The target is an outer membrane lipoprotein-sorting protein from Gammaproteobacteria. The site is a stretch of β-strands and adjoining loops, where hydrophobic side chains lie among charged and polar ones. The binder is a nanobody, and both chains are numbered sequentially rather than by an antibody scheme.

Target sequence: MFVPSVLAEPSVEQRLKQADSYRQEAGSIKAEVGVNQFVQGSLKATQLYDVYTKPGKGSLVVFKSAAEAGQKMLMQDDNYWLFMPKSRRPIRITPMQKLLGDASVGDISSLSWSESYRAEVKQPKLQVNGEDALELLLEAKSKGASYHKIELVLSASDSFPLAANLYLQSGKLAKTAQFSRGVMNNHPAVISMKLLDGIQQKNETIIEFKGSRTIDIDDKLFNPSYLVRNNLENI

Starting nanobody: EVQLVESGGGLVQPGGSLTLSCAASGFTGTFARMAWYRQAPGKKRELVAYIGIIGLAAYMKSVKGRFTISRDNAKNSVYLQMNSLRAEDTAVYYCAADDAFSGGTYWGQGTLVTVSS

This is the structural model for those sequences.
Amino acid sequence: MFVPSVLAEPSVEQRLKQADSYRQEAGSIKAEVGVNQFVQGSLKATQLYDVYTKPGKGSLVVFKSAAEAGQKMLMQDDNYWLFMPKSRRPIRITPMQKLLGDASVGDISSLSWSESYRAEVKQPKLQVNGEDALELLLEAKSKGASYHKIELVLSASDSFPLAANLYLQSGKLAKTAQFSRGVMNNHPAVISMKLLDGIQQKNETIIEFKGSRTIDIDDKLFNPSYLVRNNLENI
Amino acid sequence: EVQLVESGGGLVQPGGSLTLSCAASGFTGTFARMAWYRQAPGKKRELVAYIGIIGLAAYMKSVKGRFTISRDNAKNSVYLQMNSLRAEDTAVYYCAADDAFSGGTYWGQGTLVTVSS
């Protein structure tokens, strides 16, 4: 019955694409995202976001919590912008722009690891929580990537992301992430991420991916000039 | 100057146990990953286990169920409990720790473990 060694292991590129599939859906997507900040185990704050992603256009984060209503962040190519209500001038930001706690805009923007990073196997055969795993080292292809370097642990069986160490260009550990398995739209998916600051360890930030659906998204939502005009109209 | 110092190596019979310890001196920051590597005579140095800042541990497959890595962040120390030791576990064991702020790696000088009847 057993046939030794004929089944090929997925390539690093195939593994990253499979890992991405748990964090993204094809097409133009509206996703609902919650970010929960915990301080010493107690829920301190919650913020809500709608995230619009259109292939080839970018990602737009719309703030839904009342205190930040009207704020938007656009991620397009290597350009990142913050749009404030009542402001006629967008502000240049980076993917490290803070949202709440240790969550940054890049963490919720559904950016693709396989598109943004080169990868190699760092540790091919590991055991993590009794599960066969491997570790990849991801290095950013451009300055537009959220992190310069990622040590990414994947399940060996299905390439599901288990954990990540997320590094800045300086070599500083910015944060760590742990990913939770679930089901989204009848598919296996990452349903939450737990983030901890790389240096300060007492506080947790939990990103919840509450739901998503395919929608038709007007290209204008990814146009900085259009977003400025709509902010002036108090959207 | 930061130094990592391993201890706990020695001669042990097959099936025996040892606990390795590694403590940092001269370090006031935070370690990200802490790890144990080993190098047998004539072999390349290989990862044995690592443990992240929040305690997530990873092991090479050959030590699964026999070795346990742990850390004490307050003491900037990392430990390796080695059970059911085999002759092939004979090696010099090295502690390594990554500085969470700079990304640099510190290495200890190693401690010898010999598994022999």

At the start, the nanobody meets the site with all three CDRs and part of its framework. Each step alters the running best and is compared with it. The structures, and whether a change helps or harms binding, are computed predictions that no measurement has confirmed.

The first step makes the substitution L56V in CDR2, where the leucine rests against target V128. The variant is predicted to bind far more weakly, and it cannot be placed reliably on the target. Valine is shorter and branches next to the backbone, so it may reach the hydrophobic surface less well.

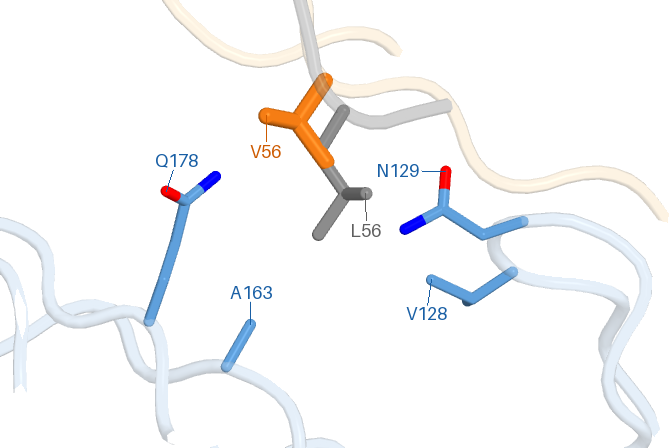
L56V near target V128, A163 and Q178, with the old side chain in gray, the new one in orange and target residues in blue. Throughout, dashed lines are the polar contacts of just the one model drawn; the text follows the consensus of the predictions, so the two can differ.

Step 2 combines L56V with F101D in CDR3, replacing both the leucine on target V128 and a phenylalanine that lies against target K172. The pair comes out about level with the start, which remains the running best. V56 now touches target Q178 and D101 forms a salt bridge with K172, while binder G103 loses its backbone hydrogen bond to target G171. Since L56V alone fares so poorly, F101D appears to compensate here, perhaps through the new charge pair.

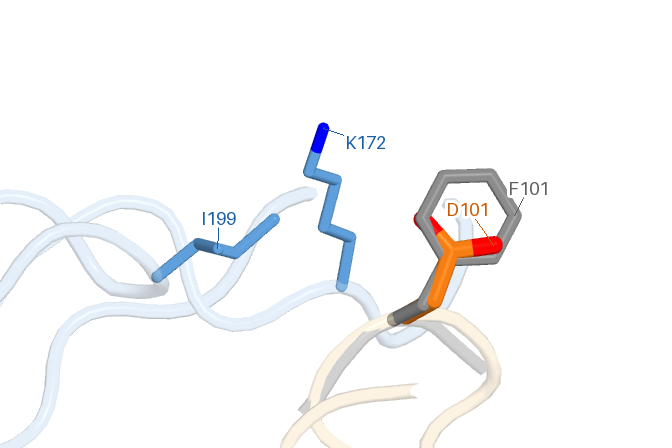
F101D beside target K172 and I199.

Step 3 introduces A57F in CDR2, at an alanine that only grazes target Q127, V128 and N129. This design is far inferior by the score, and its binding mode is uncertain. There may be too little room for a phenyl ring beside the target strand.

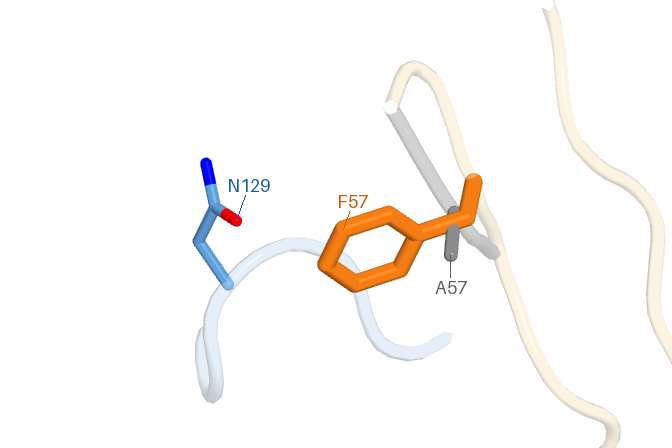
A57F near target N129, with the variant laid onto the earlier design's pose.

In step 4, L56N exchanges the leucine on target V128 for a polar residue of similar size. Predicted binding is much worse, and no dependable complex emerges. A likely reason is that the amide would give up hydrogen bonds to water that a valine side chain cannot replace.

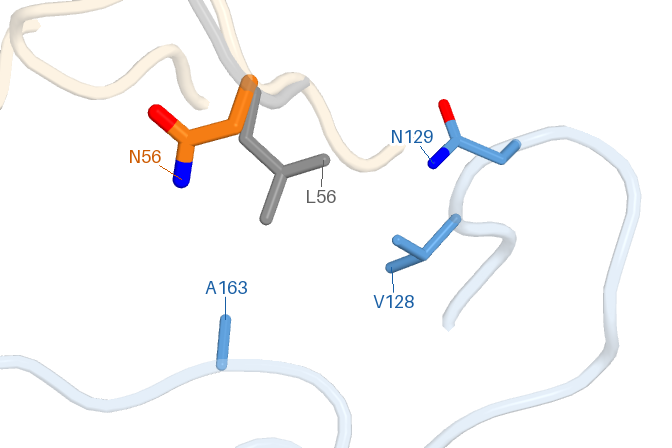
L56N superimposed on the earlier design's pose, near target V128, N129 and A163.

Step 5 tests Y59W in CDR2, where the tyrosine shares a backbone-to-backbone hydrogen bond with target Q127. The variant comes out behind in the prediction. Its placement is unresolved, but the larger indole may disturb the close approach that the two backbones need.

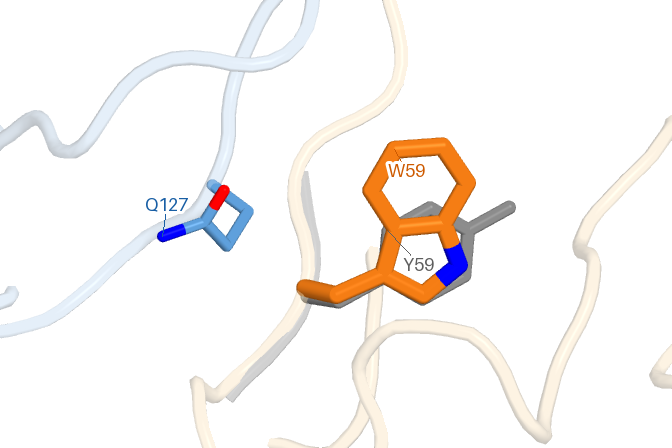
Y59W next to target Q127.

Step 6, L56I, replaces the leucine on target V128 with its isomer. The result is expected to be a far weaker binder and has no trustworthy modelled position. Because size and hydrophobicity hardly change, shape is the probable cause: isoleucine, like valine, branches at the β-carbon.

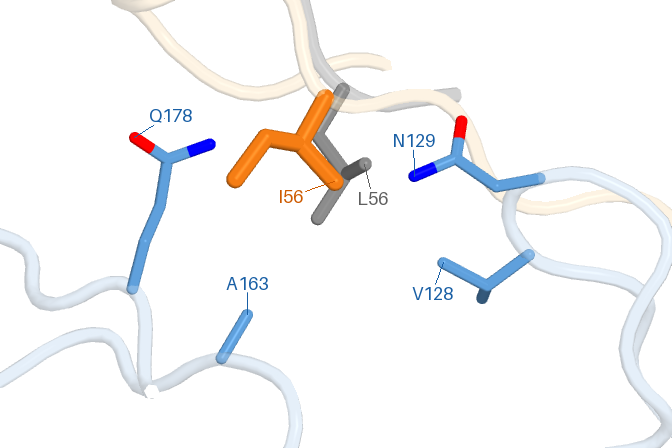
L56I among target V128, N129, A163 and Q178.

Step 7 makes L56F, putting an aromatic ring where the leucine meets target V128. The variant is predicted to bind more tightly and becomes the running best. F56 keeps the contact with V128 and extends to target V153 and A163. Phenylalanine is nonpolar and unbranched at the β-carbon, as leucine is, and its longer reach probably lets it cover more of this hydrophobic patch.

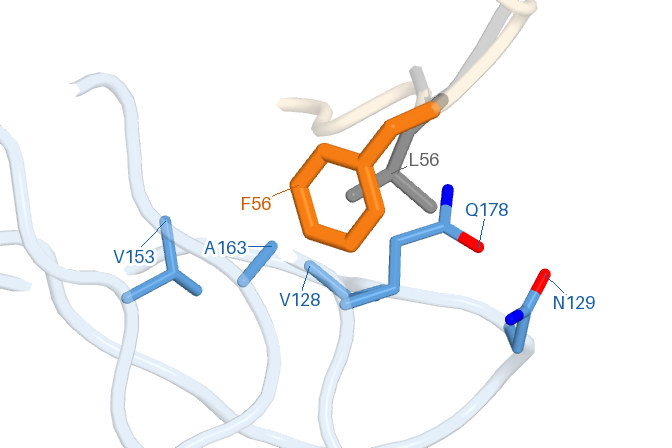
L56F with target V128, V153, A163 and Q178.

With F56 in place, step 8 tries Y50H in CDR2. The tyrosine both lies against target E135 and hydrogen bonds to it. The substitution falls far behind in the prediction, leaving no reliable picture of the complex. Histidine can also donate a hydrogen bond, but it is probably too short to stand in for the tyrosine hydroxyl.

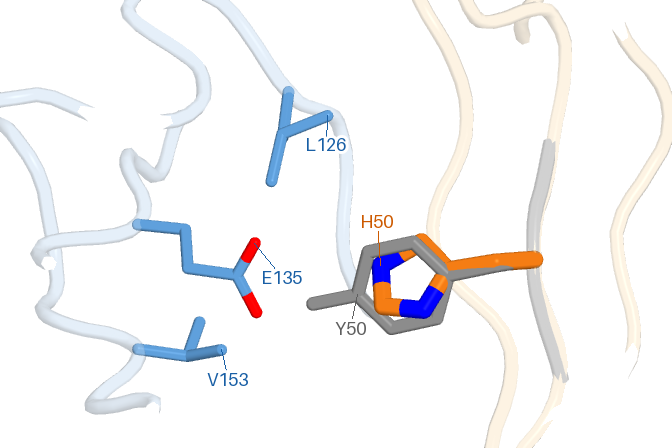
Y50H near target L126, E135 and V153, overlaid on the earlier design's pose.

Step 9 is G103L, at the CDR3 glycine whose backbone hydrogen bonds to that of target G171. It is predicted to bind much worse, and its contacts cannot be assigned with confidence. Glycine permits tight approaches and unusual backbone angles, either of which a leucine could prevent.

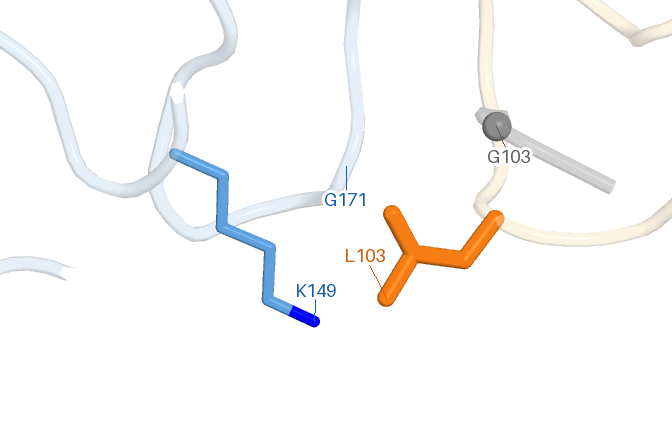
G103L near target K149 and G171.

Step 10 reverses a charge in CDR1 with R33D. The arginine forms salt bridges with target E135 and E151, though it also sits near the positive target K122. By the score the variant is far inferior, with no convincing bound arrangement. Aspartate would face the glutamates with their own charge, which presumably outweighs any attraction to the lysine.

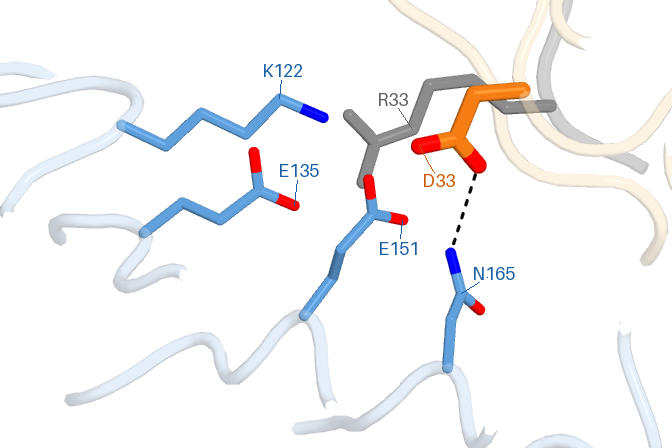
R33D with target K122, E135, E151 and N165.

In step 11, Y59H puts a smaller ring on the residue that pairs with the backbone of target Q127. The design comes out ahead in the prediction, and H59 is carried forward. The bond to Q127 persists, and binder K61 in the framework gains a backbone hydrogen bond with target K125. A compact ring may let this segment settle along the target, which would also fit the setback with tryptophan.

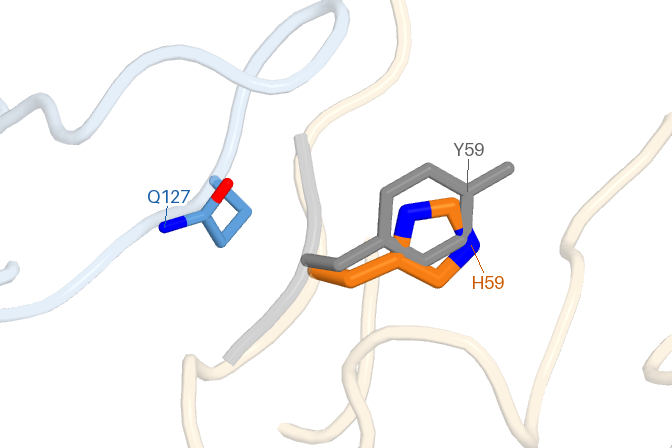
Y59H beside target Q127.

Step 12 makes F101L and S102T together in CDR3. In the running best, F101 contacts target K172 and I199, while S102 only brushes target S170 and G171. The pair is superior by the score, and both substitutions are kept. L101 retains the contact with K172 but not I199, and T102 is as lightly engaged as the serine. These contacts do not explain the gain, and neither substitution can be credited alone.

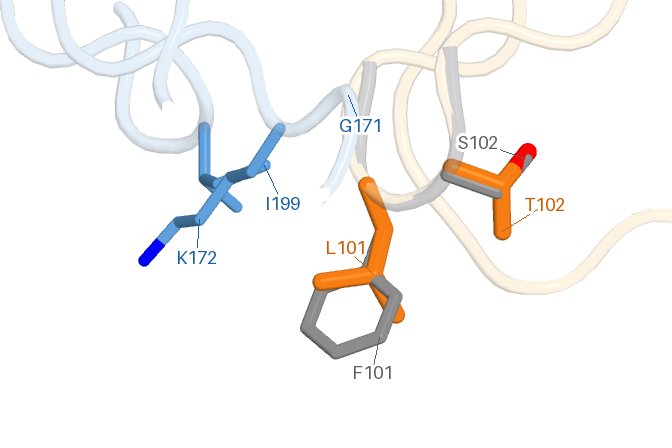
F101L and S102T near target G171, K172 and I199.

Step 13 tries I53L in CDR2, where the isoleucine leans on target Q201. Predicted binding is essentially unchanged, so the running best keeps I53. The leucine touches target G198 as well as Q201, and binder F56 picks up target L162. Added contacts evidently need not improve the prediction.

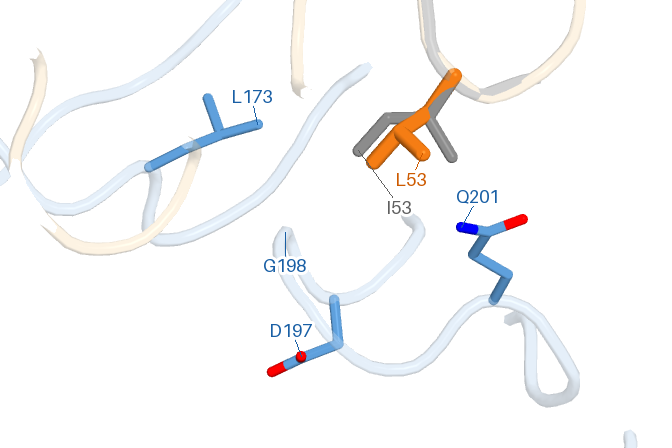
I53L with target L173, D197, G198 and Q201.

Step 14 joins G52L to I53L. The glycine has no consistent partner on the target, and the isoleucine touches target Q201. This variant is expected to be a stronger binder and becomes the running best. L52 lies against target N165, while L53 spreads over target T176, L196, G198 and Q201. In CDR1, binder A32 gains a hydrogen bond from its backbone to N165, along with contacts to target Y167 and L173. Since I53L alone makes little difference, the gain points to G52L, at least when L53 is present. The added side chain may fill a gap and help seat both loops.

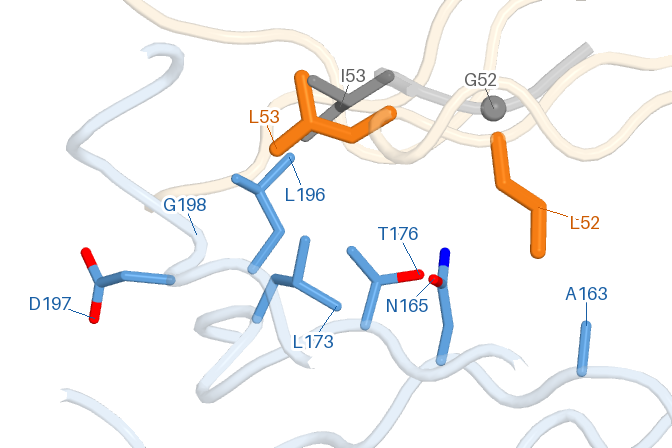
G52L and I53L among target N165, L173, T176, L196 and G198.

Step 15 pairs A58Y in CDR2 with L101D in CDR3. The alanine makes only glancing contact with target L126, Q127 and V128, and the leucine rests on target K172. The variant is predicted to bind far more weakly. Its new contacts nevertheless look attractive: Y58 meets target L126, E135 and V153 and hydrogen bonds to E135, while D101 forms a salt bridge with K172. However, binder Y50 no longer lies against E135, and binder I54 loses target L195. The new tyrosine may be displacing established contacts, although this step does not separate the two substitutions.

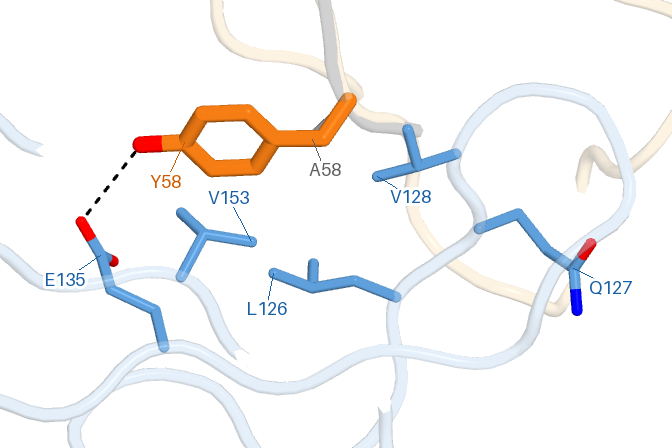
A58Y with target L126, V128, E135 and V153.

Step 16 combines H59Y with L101D, changing the histidine bonded to the backbone of target Q127 and the leucine on target K172. The prediction is about even, and neither substitution is adopted. Y59 keeps the backbone bond and D101 pairs with K172, but binder A32 loses target Y167 and binder G103 loses its bond to target G171. The salt bridge may offset these losses. That L101D is tolerated here suggests, without proving, that A58Y is the main liability in step 15.

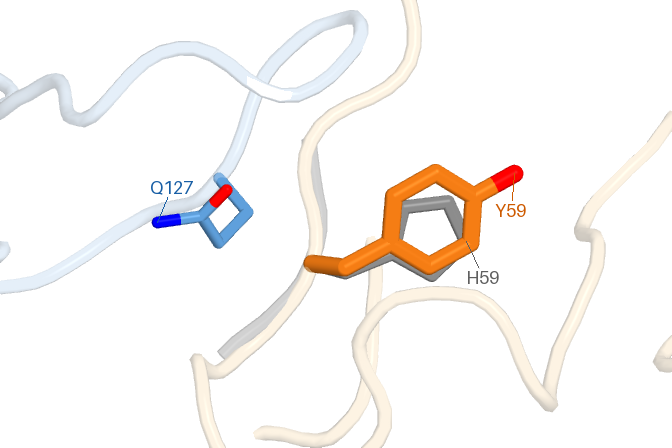
H59Y next to target Q127.

The best design overall is that of step 14, which carries G52L, I53L, L56F, Y59H, F101L and S102T. It is predicted to bind far better than the start, and its interface is modelled with confidence.

Final nanobody: EVQLVESGGGLVQPGGSLTLSCAASGFTGTFARMAWYRQAPGKKRELVAYILLIGFAAHMKSVKGRFTISRDNAKNSVYLQMNSLRAEDTAVYYCAADDALTGGTYWGQGTLVTVSS

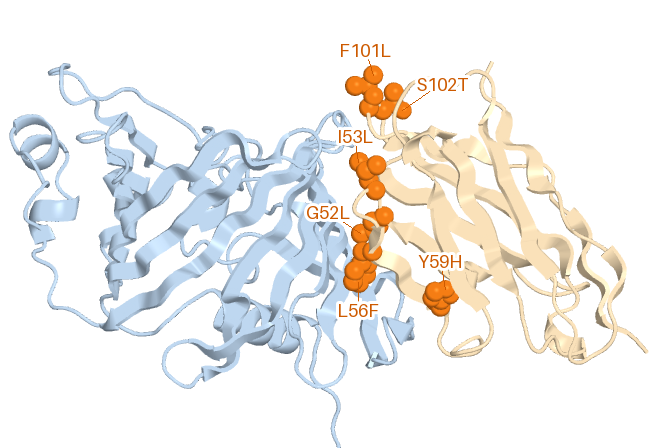
The whole final complex, with the target in pale blue, the binder in pale orange and side chains that differ from the start as orange spheres.

For this target, the predictions favor a binder with a broad hydrophobic CDR2 surface. Phenylalanine at position 56 covers target V128, V153, L162 and A163, while leucines at 52 and 53, together with I54, reach across target N165, T176 and L196. Beside this surface, the preferred residues are a positive R33 facing target E135 and E151, and a tyrosine at 50 long enough to hydrogen bond to E135.

Backbone hydrogen bonds complete the modelled interface, from binder H59 and K61 to target Q127 and K125, and from binder A100 and G103 to target L173 and G171. A compact ring is favored at 59 and glycine at 103. Position 101 is more permissive, meeting target K172 with either a nonpolar or an acidic side chain, depending on the accompanying substitutions. The predictions argue against β-branched or polar residues at 56, a negative charge at 33, histidine at 50, tryptophan at 59, and bulky side chains at 57, 103 and probably 58.